The target was a cupin domain protein from Burkholderiaceae, and the sequence used may be just one domain of it.

Target sequence: MRVLLAEQDTMVEESVDIIAHDGVTLALIIRASFSKEGVNFFTPNEYSQQLAHMTHPAGTKICAHVHNIMAREVTLTQEVLLIKKGRVRVDLYGSNLHYVTSRTLGPGDVILLSAGGHGFEILEDAAFIEVKQGPYMGDHDKVRFEPRS

Its site consisted mainly of β-strands, their adjoining loops and the N-terminal segment, and was approached with a 74-residue minibinder.

Starting binder: MADTRFRISTSKDSEGQVQATLELQRRKDPNDPKSEWINLASNYGGAGTEQEIRDRLYNQMKKTAERLEKGDFL

Modelled complex:
């Protein structure tokens, strides 16, 4: 097995956006245009939501398996949204609730909301799927705050 | 698989933040040492300083290498 020293690539705007603030990832976006063969892991092992993109040729076999029963502790809610249609602006905030940045999401984009605060504005009639860890906590899951413009 | 390698690629986004990826690659044609490299798997390094990101990816590379030596990979 060989390890080559890091090679600095000249990168065109990537189809993966990692939005960080003060060393903490607030969000990760896999754009609809993302295309890379194999198994592409975007999240550190310790995240309660794991996100990957996989491309396999026809004929690939993935062995049948079952997951072991395991107790896990989850403290911070992380969630994934898949945009099916429309346009949605996400506004991202640091842990101090200071506005950091915004991104626009369109059909086929996937976003992991991993830390900090966030808000959304629907820019065009939209539909999206949400996946987040449970159990559902109702009003105890979040705190609303006054966004900074 | 005759030729397999790890590669660490780095770049900076428009705001100057380092973004890095660990890639596990193989030769497209294992019988041709000049054939192109294709991606089998990758791990994104996440947020942090350049050193924190490189340390994280190095540790991931070691874990993946151990699985490959056992014949236990994706």
């Amino acid at each position: 097995m060989r390890v080559l020293l890091a090679e600095q690539d000249t990168m065109v705007e990537e189809s993966v956006d990692i939005i960080a603030h003060d060393g903490v990832t607030l969000a990760l976006i896999i754009r609809a245009s993302f295309s890379k063969e194999g198994v592409n892991f975007f999240t550190p092992n310790e995240y309660s939501q794991q996100l990957a993109h996989m491309t396999h040729p026809a004929g690939t076999k993935i062995c049948a398996h079952v997951h072991n029963i395991m107790a896990r502790e989850v403290t911070l809610t992380q969630e994934v949204l898949l945009i099916k249609k429309g346009r949605v602006r996400v506004d991202l905030y640091g842990s101090n609730l200071h506005y950091v940045t915004s991104r626009t999401l369109g059909p086929g984009d996937v976003i992991l909301l991993s830390a900090g605060g966030h808000g959304f504005e629907i820019l065009e009639d939209a539909a999206f799927i949400e996946v987040k860890q449970g159990p559902y906590m109702g009003d105890h899951d979040k705190v609303r705050f006054e966004p900074r413009s | 698989m005759a030729d397999t390698r790890f590669r660490i690629s780095t770049s900076k986004d428009s705001e100057g933040q380092v973004q890095a990826t660990l890639e596990l690659q193989r030769r497209k044609d294992p019988n041709d040492p000049k054939s192109e490299w294709i991606n089998l798997a990758s791990n994104y390094g996440g947020a942090g300083t350049e050193q924190e990101i490189r340390d994280r990816l190095y540790n991931q590379m070691k874990k993946t290498a151990e699985r490959l030596e056992k014949g236990d990979f994706l």

The binder's third strand paired with the backbone of target Val39 and Phe41, while its first strand lay along target Val3 and Leu4. All structures and outcomes here, whether gains, losses or ties, were computed rather than measured. Each step modified the current lead, and replacements were carried forward only where stated.

## Step 1: L74F

Leu74, at the binder's C-terminus, rested against target Phe41. With phenylalanine there, the design ranked about the same. The ring found no steady partner, suggesting that the original contact contributed little.

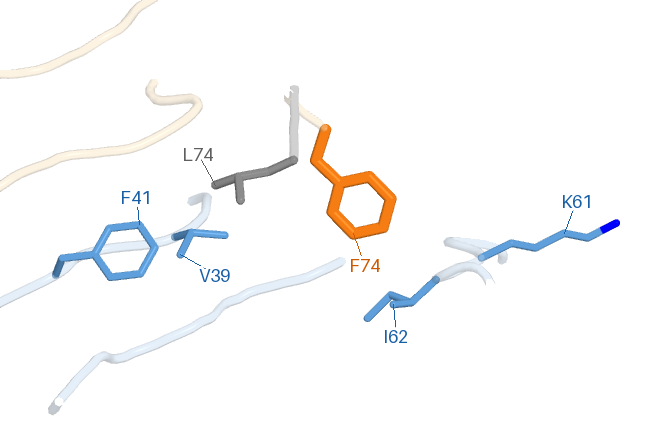
L74F near target Val39, Phe41 and Ile62, with the old side chain gray, the new one orange and target residues blue. Each close-up shows one of several predicted models, with close polar atoms joined by dashes; the text goes by what most predictions agree on, which may be fewer bonds.

## Step 2: A41M+S42Y

In the binder's third strand, Ala41 grazed target Val39, while Ser42 paired with the backbone of target Val39 and Phe41 and hydrogen-bonded to target Asn40. The modelled interaction became far weaker. No reliable pose emerged, perhaps because the larger side chains obstructed strand pairing.

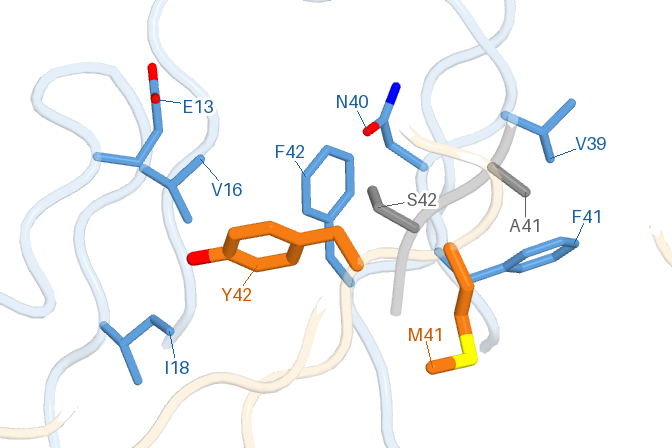
A41M+S42Y beside target Val16, Ile18 and Val39 through Phe42.

## Step 3: S42Y

Binder Ser42, the partner of target Asn40, was next replaced alone. This design also ranked far lower and could not be placed with confidence. Tyrosine was thus enough to do the damage, probably because its ring did not fit where serine's small hydroxyl had sat.

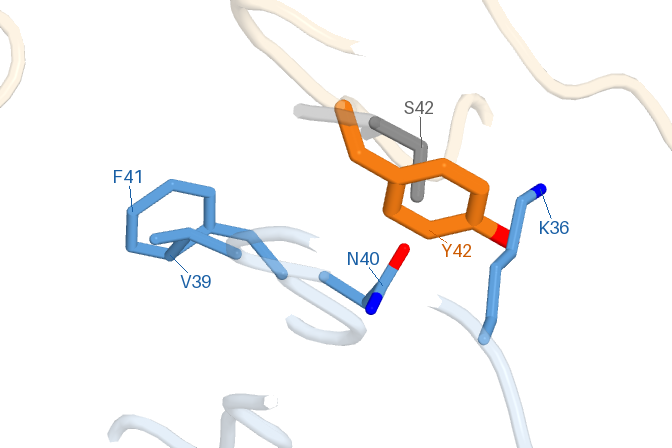
S42Y overlaid on the earlier design's pose, with target Lys36, Val39, Asn40 and Phe41.

## Step 4: L40I

Leu40, on the binder's third strand, was hydrogen-bonded to target Val39 through the main chain. Isoleucine left the ranking essentially unchanged. The bond persisted, as was reasonable for a contact that used no side-chain atoms.

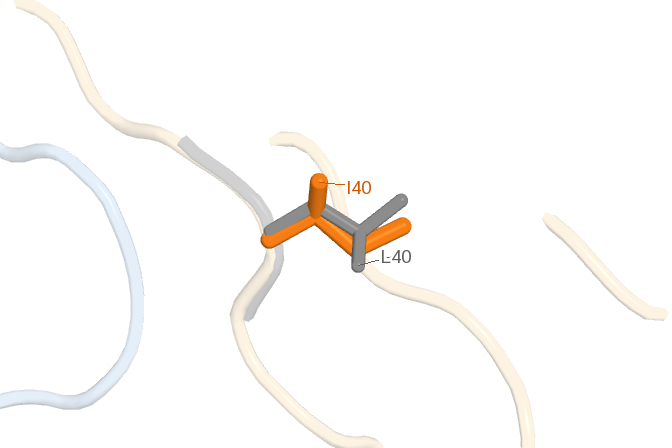
L40I, with no target residue near enough to be drawn.

## Step 5: N43L

Further along that strand, binder Asn43 lay against target Phe41. The leucine variant was expected to be a weaker binder, and its pose was uncertain. Leucine usually suits an aromatic neighbor, so the contacts did not explain the loss.

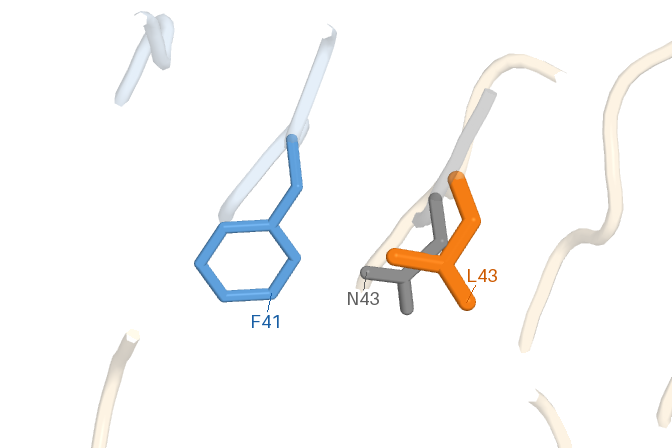
N43L next to target Phe41.

## Step 6: R7Y+Q17E

Arg7 in the binder's first strand had no steady target contact, and Gln17 in its second only brushed target Ile18 and Ala20. Together the replacements ranked lower, with no dependable pose. Both made the binder's net charge more negative, but neither could be blamed individually.

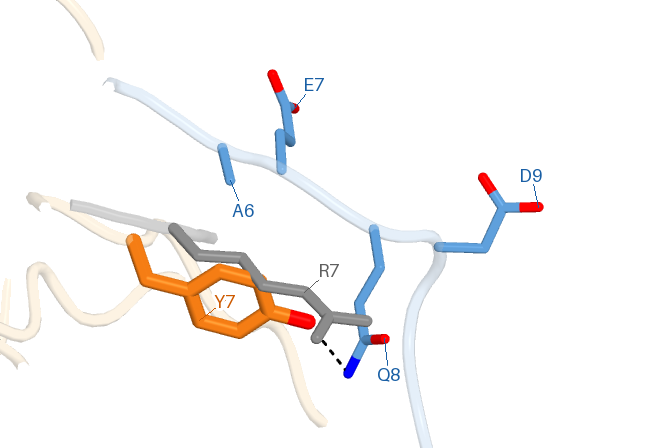
R7Y alongside target Ala6, Glu7, Gln8 and Asp9.

## Step 7: S9K

Binder Ser9, in the first strand, made no lasting contact with the target. Predicted binding held roughly level with lysine. The longer side chain just reached target Gln8, apparently too lightly to matter.

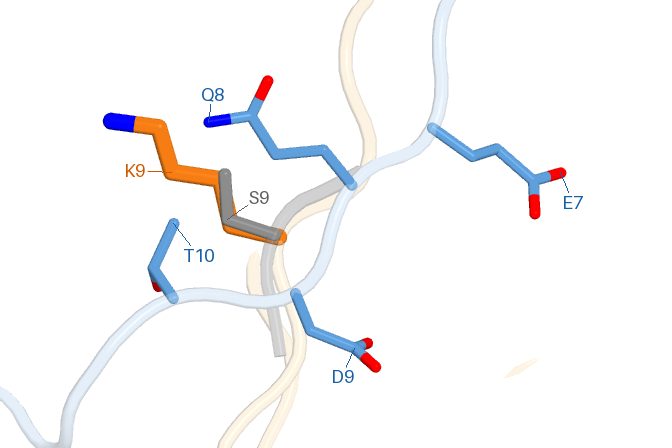
S9K near target Glu7, Gln8, Asp9 and Thr10.

## Step 8: Q19I+S42V

Gln19, in the binder's second strand, leaned on target Ile18, while binder Ser42 bonded to target Val39, Asn40 and Phe41. The modelled interaction weakened, and the pose became unreliable. Valine's branching and lack of a hydroxyl may have disturbed the close fit at position 42, though it was not tested alone.

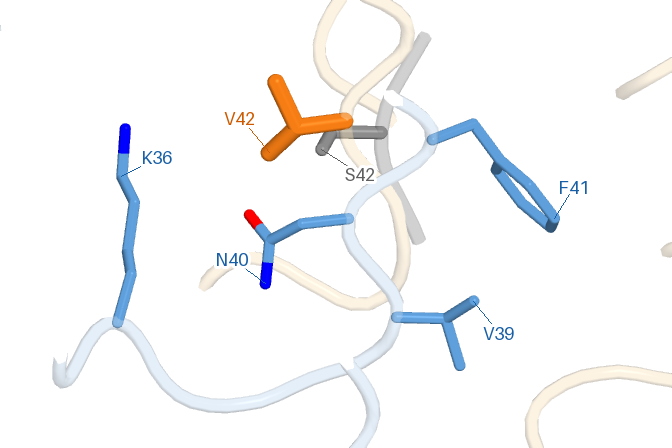
S42V among target Lys36, Val39, Asn40 and Phe41.

## Step 9: E23K+Q60N

Glu23, in the binder's second strand, formed a salt bridge with target Lys36, and Gln60 in its helix skimmed target Asn45. The pair ranked far lower. No trustworthy pose remained, and repulsion between the new lysine and target Lys36 was a plausible cause, although Q60N could have contributed.

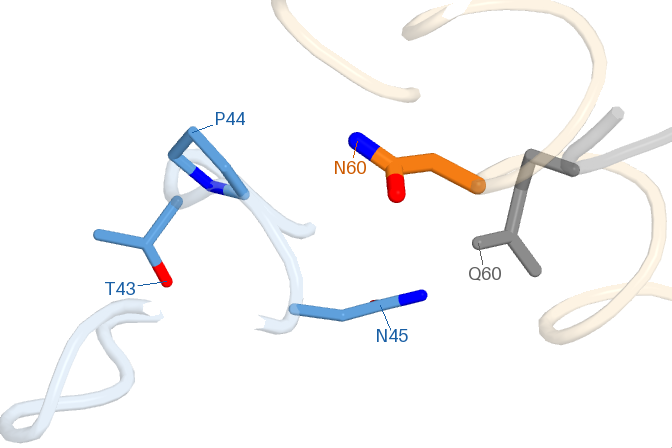
Q60N beside target Thr43, Pro44 and Asn45.

## Step 10: D13N

Asp13, in the binder's first strand, had no consistent target partner. The asparagine variant was expected to be a stronger binder and became the current lead.

Binder Asn13 only grazed target Ile18, but its strand engaged more fully: binder Arg5 and Arg7 settled against target Ala6, and binder Thr10 paired with the backbone of target Gln8. Removing a negative charge may have eased the approach to this acidic stretch of the target.

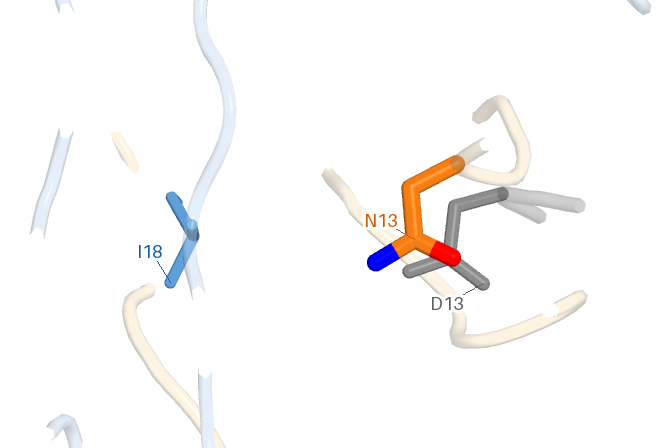
D13N next to target Ile18.

## Step 11: R5F

Binder Arg5, in the first strand, lay across target Leu4 and Ala6. Phenylalanine ranked lower. It kept those contacts, and new polar ones appeared elsewhere, but binder Ile8 lost its backbone pairing with target Ala6 and binder Arg7 its hydrogen bond to target Gln8. The rigid ring may have shifted the strand.

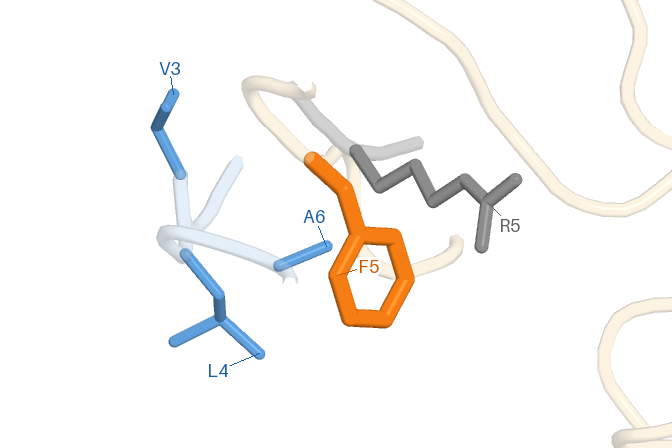
R5F beside target Val3, Leu4 and Ala6.

## Step 12: Y44F

Tyr44, on the binder's third strand, nestled against target Val16, Ile18 and Phe42 and paired with the backbone of target Phe41. Removing its hydroxyl made the modelled interaction far stronger, and this design became the current lead.

Binder Phe44 gave up target Ile18, kept the other contacts and added target Phe34 and Asn40. This largely hydrophobic pocket probably favored a ring that could settle in without burying a polar group.

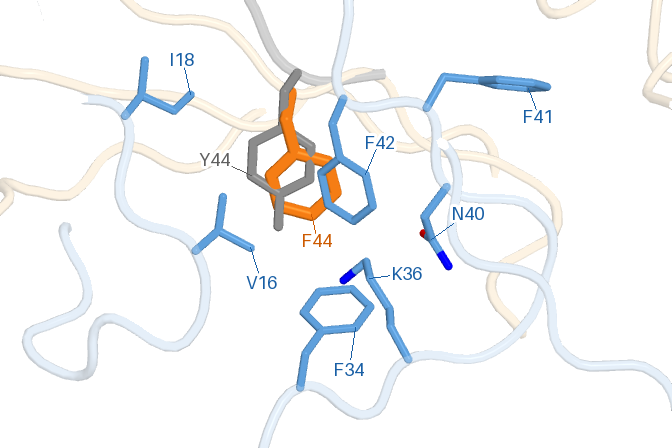
Y44F among target Val16, Ile18, Phe34, Asn40 and Phe42.

## Step 13: A47W

Ala47, in a binder loop, sat against target Val24 and Thr25. With tryptophan, the design was expected to be a far weaker binder. The indole lay on target Ile18 and Ala20 instead, and binder Thr10, Asn13 and Ser14 lost hydrogen bonds to the target. Its bulk likely displaced that part of the interface.

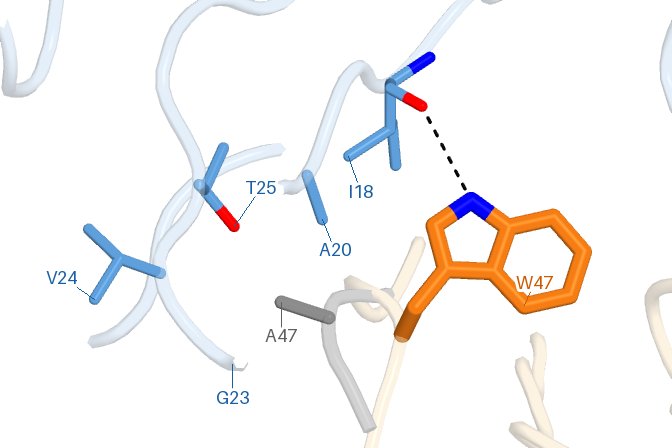
A47W near target Ile18, Ala20, Val24 and Thr25.

## Step 14: L40V

Binder Leu40 still paired with the backbone of target Val39. Shortening it to valine made no appreciable difference to the ranking. As with isoleucine, the pairing survived, suggesting that the main chain did the work here.

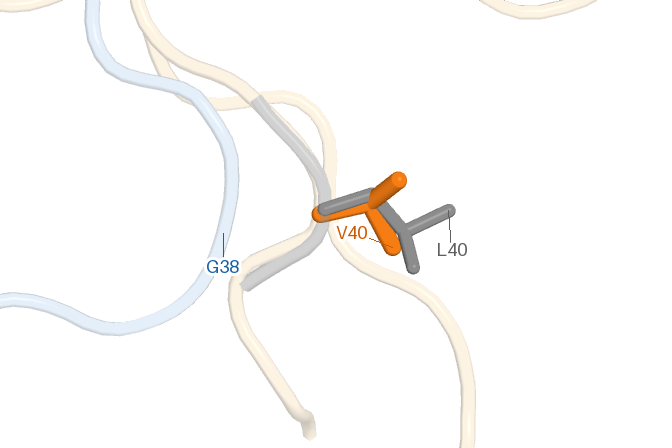
L40V beside target Gly38.

## Step 15: F6Y+E15D

Phe6, in the binder's first strand, rested on target Val3 and paired with the backbone of target Leu4 and Ala6. From a loop, binder Glu15 hydrogen-bonded to target Thr101 and formed a salt bridge with target Arg103. The combination ranked higher and became the current lead.

Both new residues kept the same partners, while binder Thr10 lost a hydrogen bond. The contacts therefore did not explain the gain, and neither replacement could be credited alone.

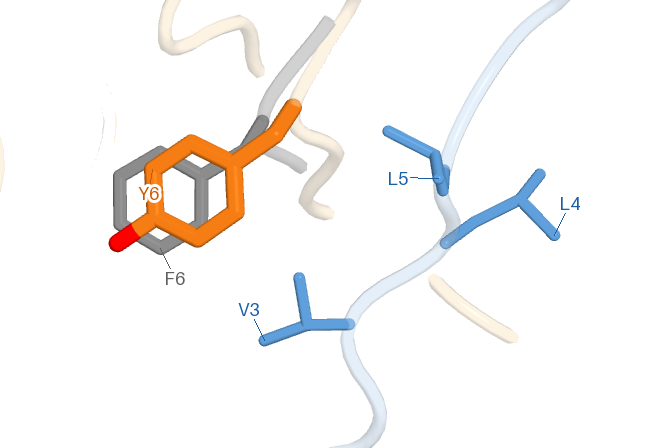
F6Y alongside target Val3, Leu4 and Leu5.

## Step 16: Y6M

Binder Tyr6 lay on target Val3, its backbone bonded to target Leu4 and Ala6. Methionine made the modelled interaction far weaker. Those local contacts remained, but others rearranged, with binder Gln17 no longer resting on target Ala20, nor binder Phe44 on target Asn40. An aromatic ring may have held the binder in position better than a flexible chain.

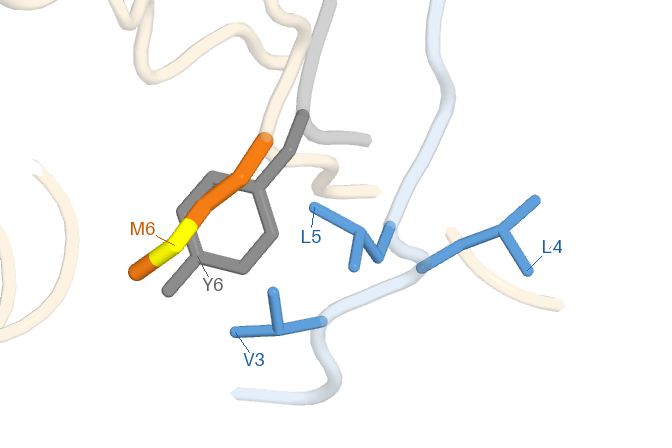
Y6M near target Val3, Leu4 and Leu5.

## Step 17: Y6W+Q19E

Binder Tyr6 held the target's N-terminal segment, and binder Gln19 hydrogen-bonded to the backbone of target Val16 and Ile18. This variant ranked far below the current lead. Binder Trp6 only brushed target Val3 and Leu4 and lost the backbone pairing, while binder Glu19 sat close to the like-charged target Asp17. Excess bulk, repulsion or both could have been responsible.

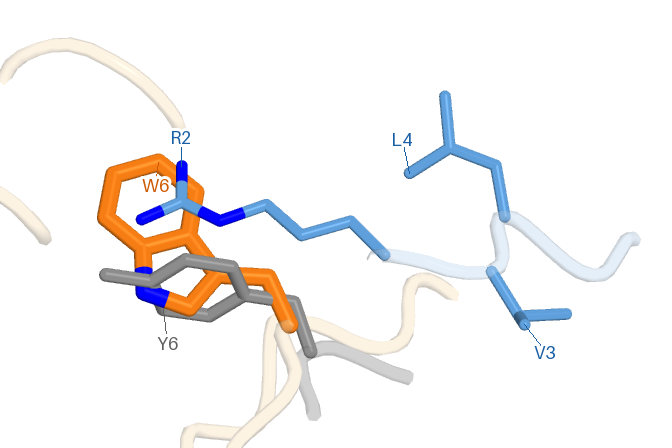
Y6W beside target Arg2, Val3 and Leu4.

## Step 18: S14E

Ser14, in a binder loop, hydrogen-bonded to target Arg103. Glutamate was expected to bind about equally well. It formed a salt bridge with that arginine but also approached target Asp17, so attraction and repulsion may have cancelled.

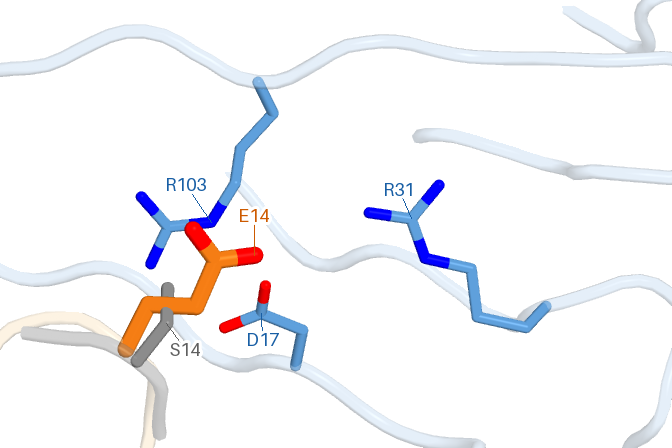
S14E with target Asp17, Arg31 and Arg103.

## Step 19: S11N+Q19I

Ser11, in the binder's first strand, lightly touched target Met11 and Val12, while binder Gln19 bonded to the backbone of target Val16 and Ile18. The ranking stayed about level.

Binder Asn11 remained peripheral, and binder Ile19 lay against target Asp17 and Ile18, perhaps making up for the lost hydrogen bonds. This tolerance pointed toward S42V as the problem in step 8, although the surrounding sequence differed.

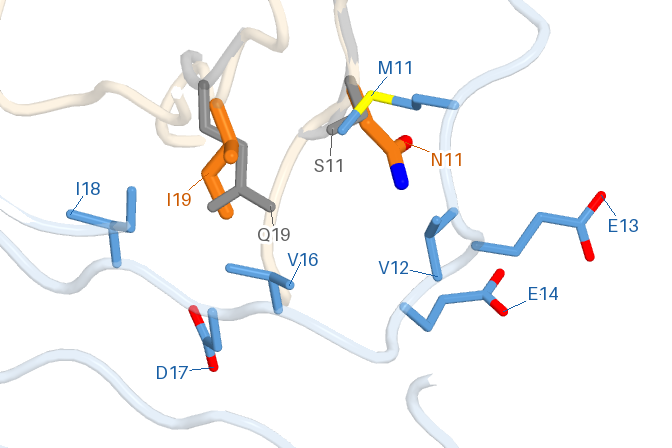
S11N+Q19I near target Met11, Val12, Glu14, Val16, Asp17 and Ile18.

## The resulting design and the target's preferences

The best design came from step 15 and carried F6Y+D13N+E15D+Y44F. It ranked far higher than the start, and its interface was predicted with confidence.

Final binder: MADTRYRISTSKNSDGQVQATLELQRRKDPNDPKSEWINLASNFGGAGTEQEIRDRLYNQMKKTAERLEKGDFL

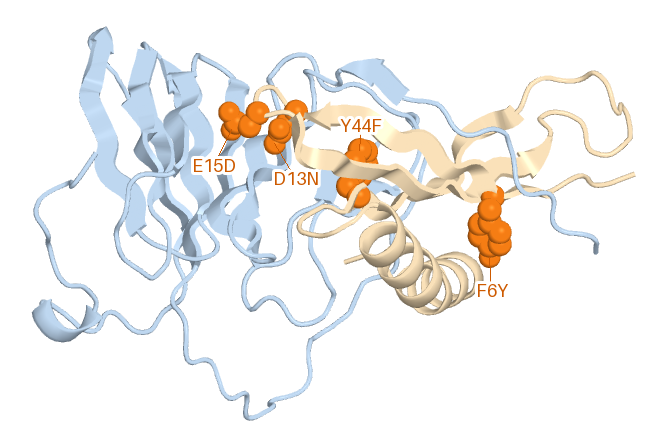
The whole final complex, with the target pale blue, the binder pale orange and side chains that differ from the start as orange spheres.

The predictions favored a binder that paired backbones in two places: binder positions 40, 42 and 44 along target Val39 and Phe41, and binder position 6 along target Leu4 and Ala6. The largest single gain came from phenylalanine at binder position 44, in the pocket lined by target Val16, Phe34 and Phe42.

Elsewhere on the binder, they favored tyrosine or phenylalanine at 6, neutral asparagine at 13, a small serine at 42 and a compact alanine at 47, along with the original Arg5 and Asn43. Acidic residues at binder positions 15 and 23 complemented target Arg103 and Lys36, though neither was tested alone. Binder positions 9, 11, 14, 40 and 74 tolerated the replacements tried without benefit.

The predictions argued against a hydroxyl on the ring at binder position 44, large aromatics at 42 or 47, and methionine at 6. Less certainly, because they came paired with other replacements, they also disfavored tryptophan at 6, valine at 42, and like charges facing target Asp17 or Lys36.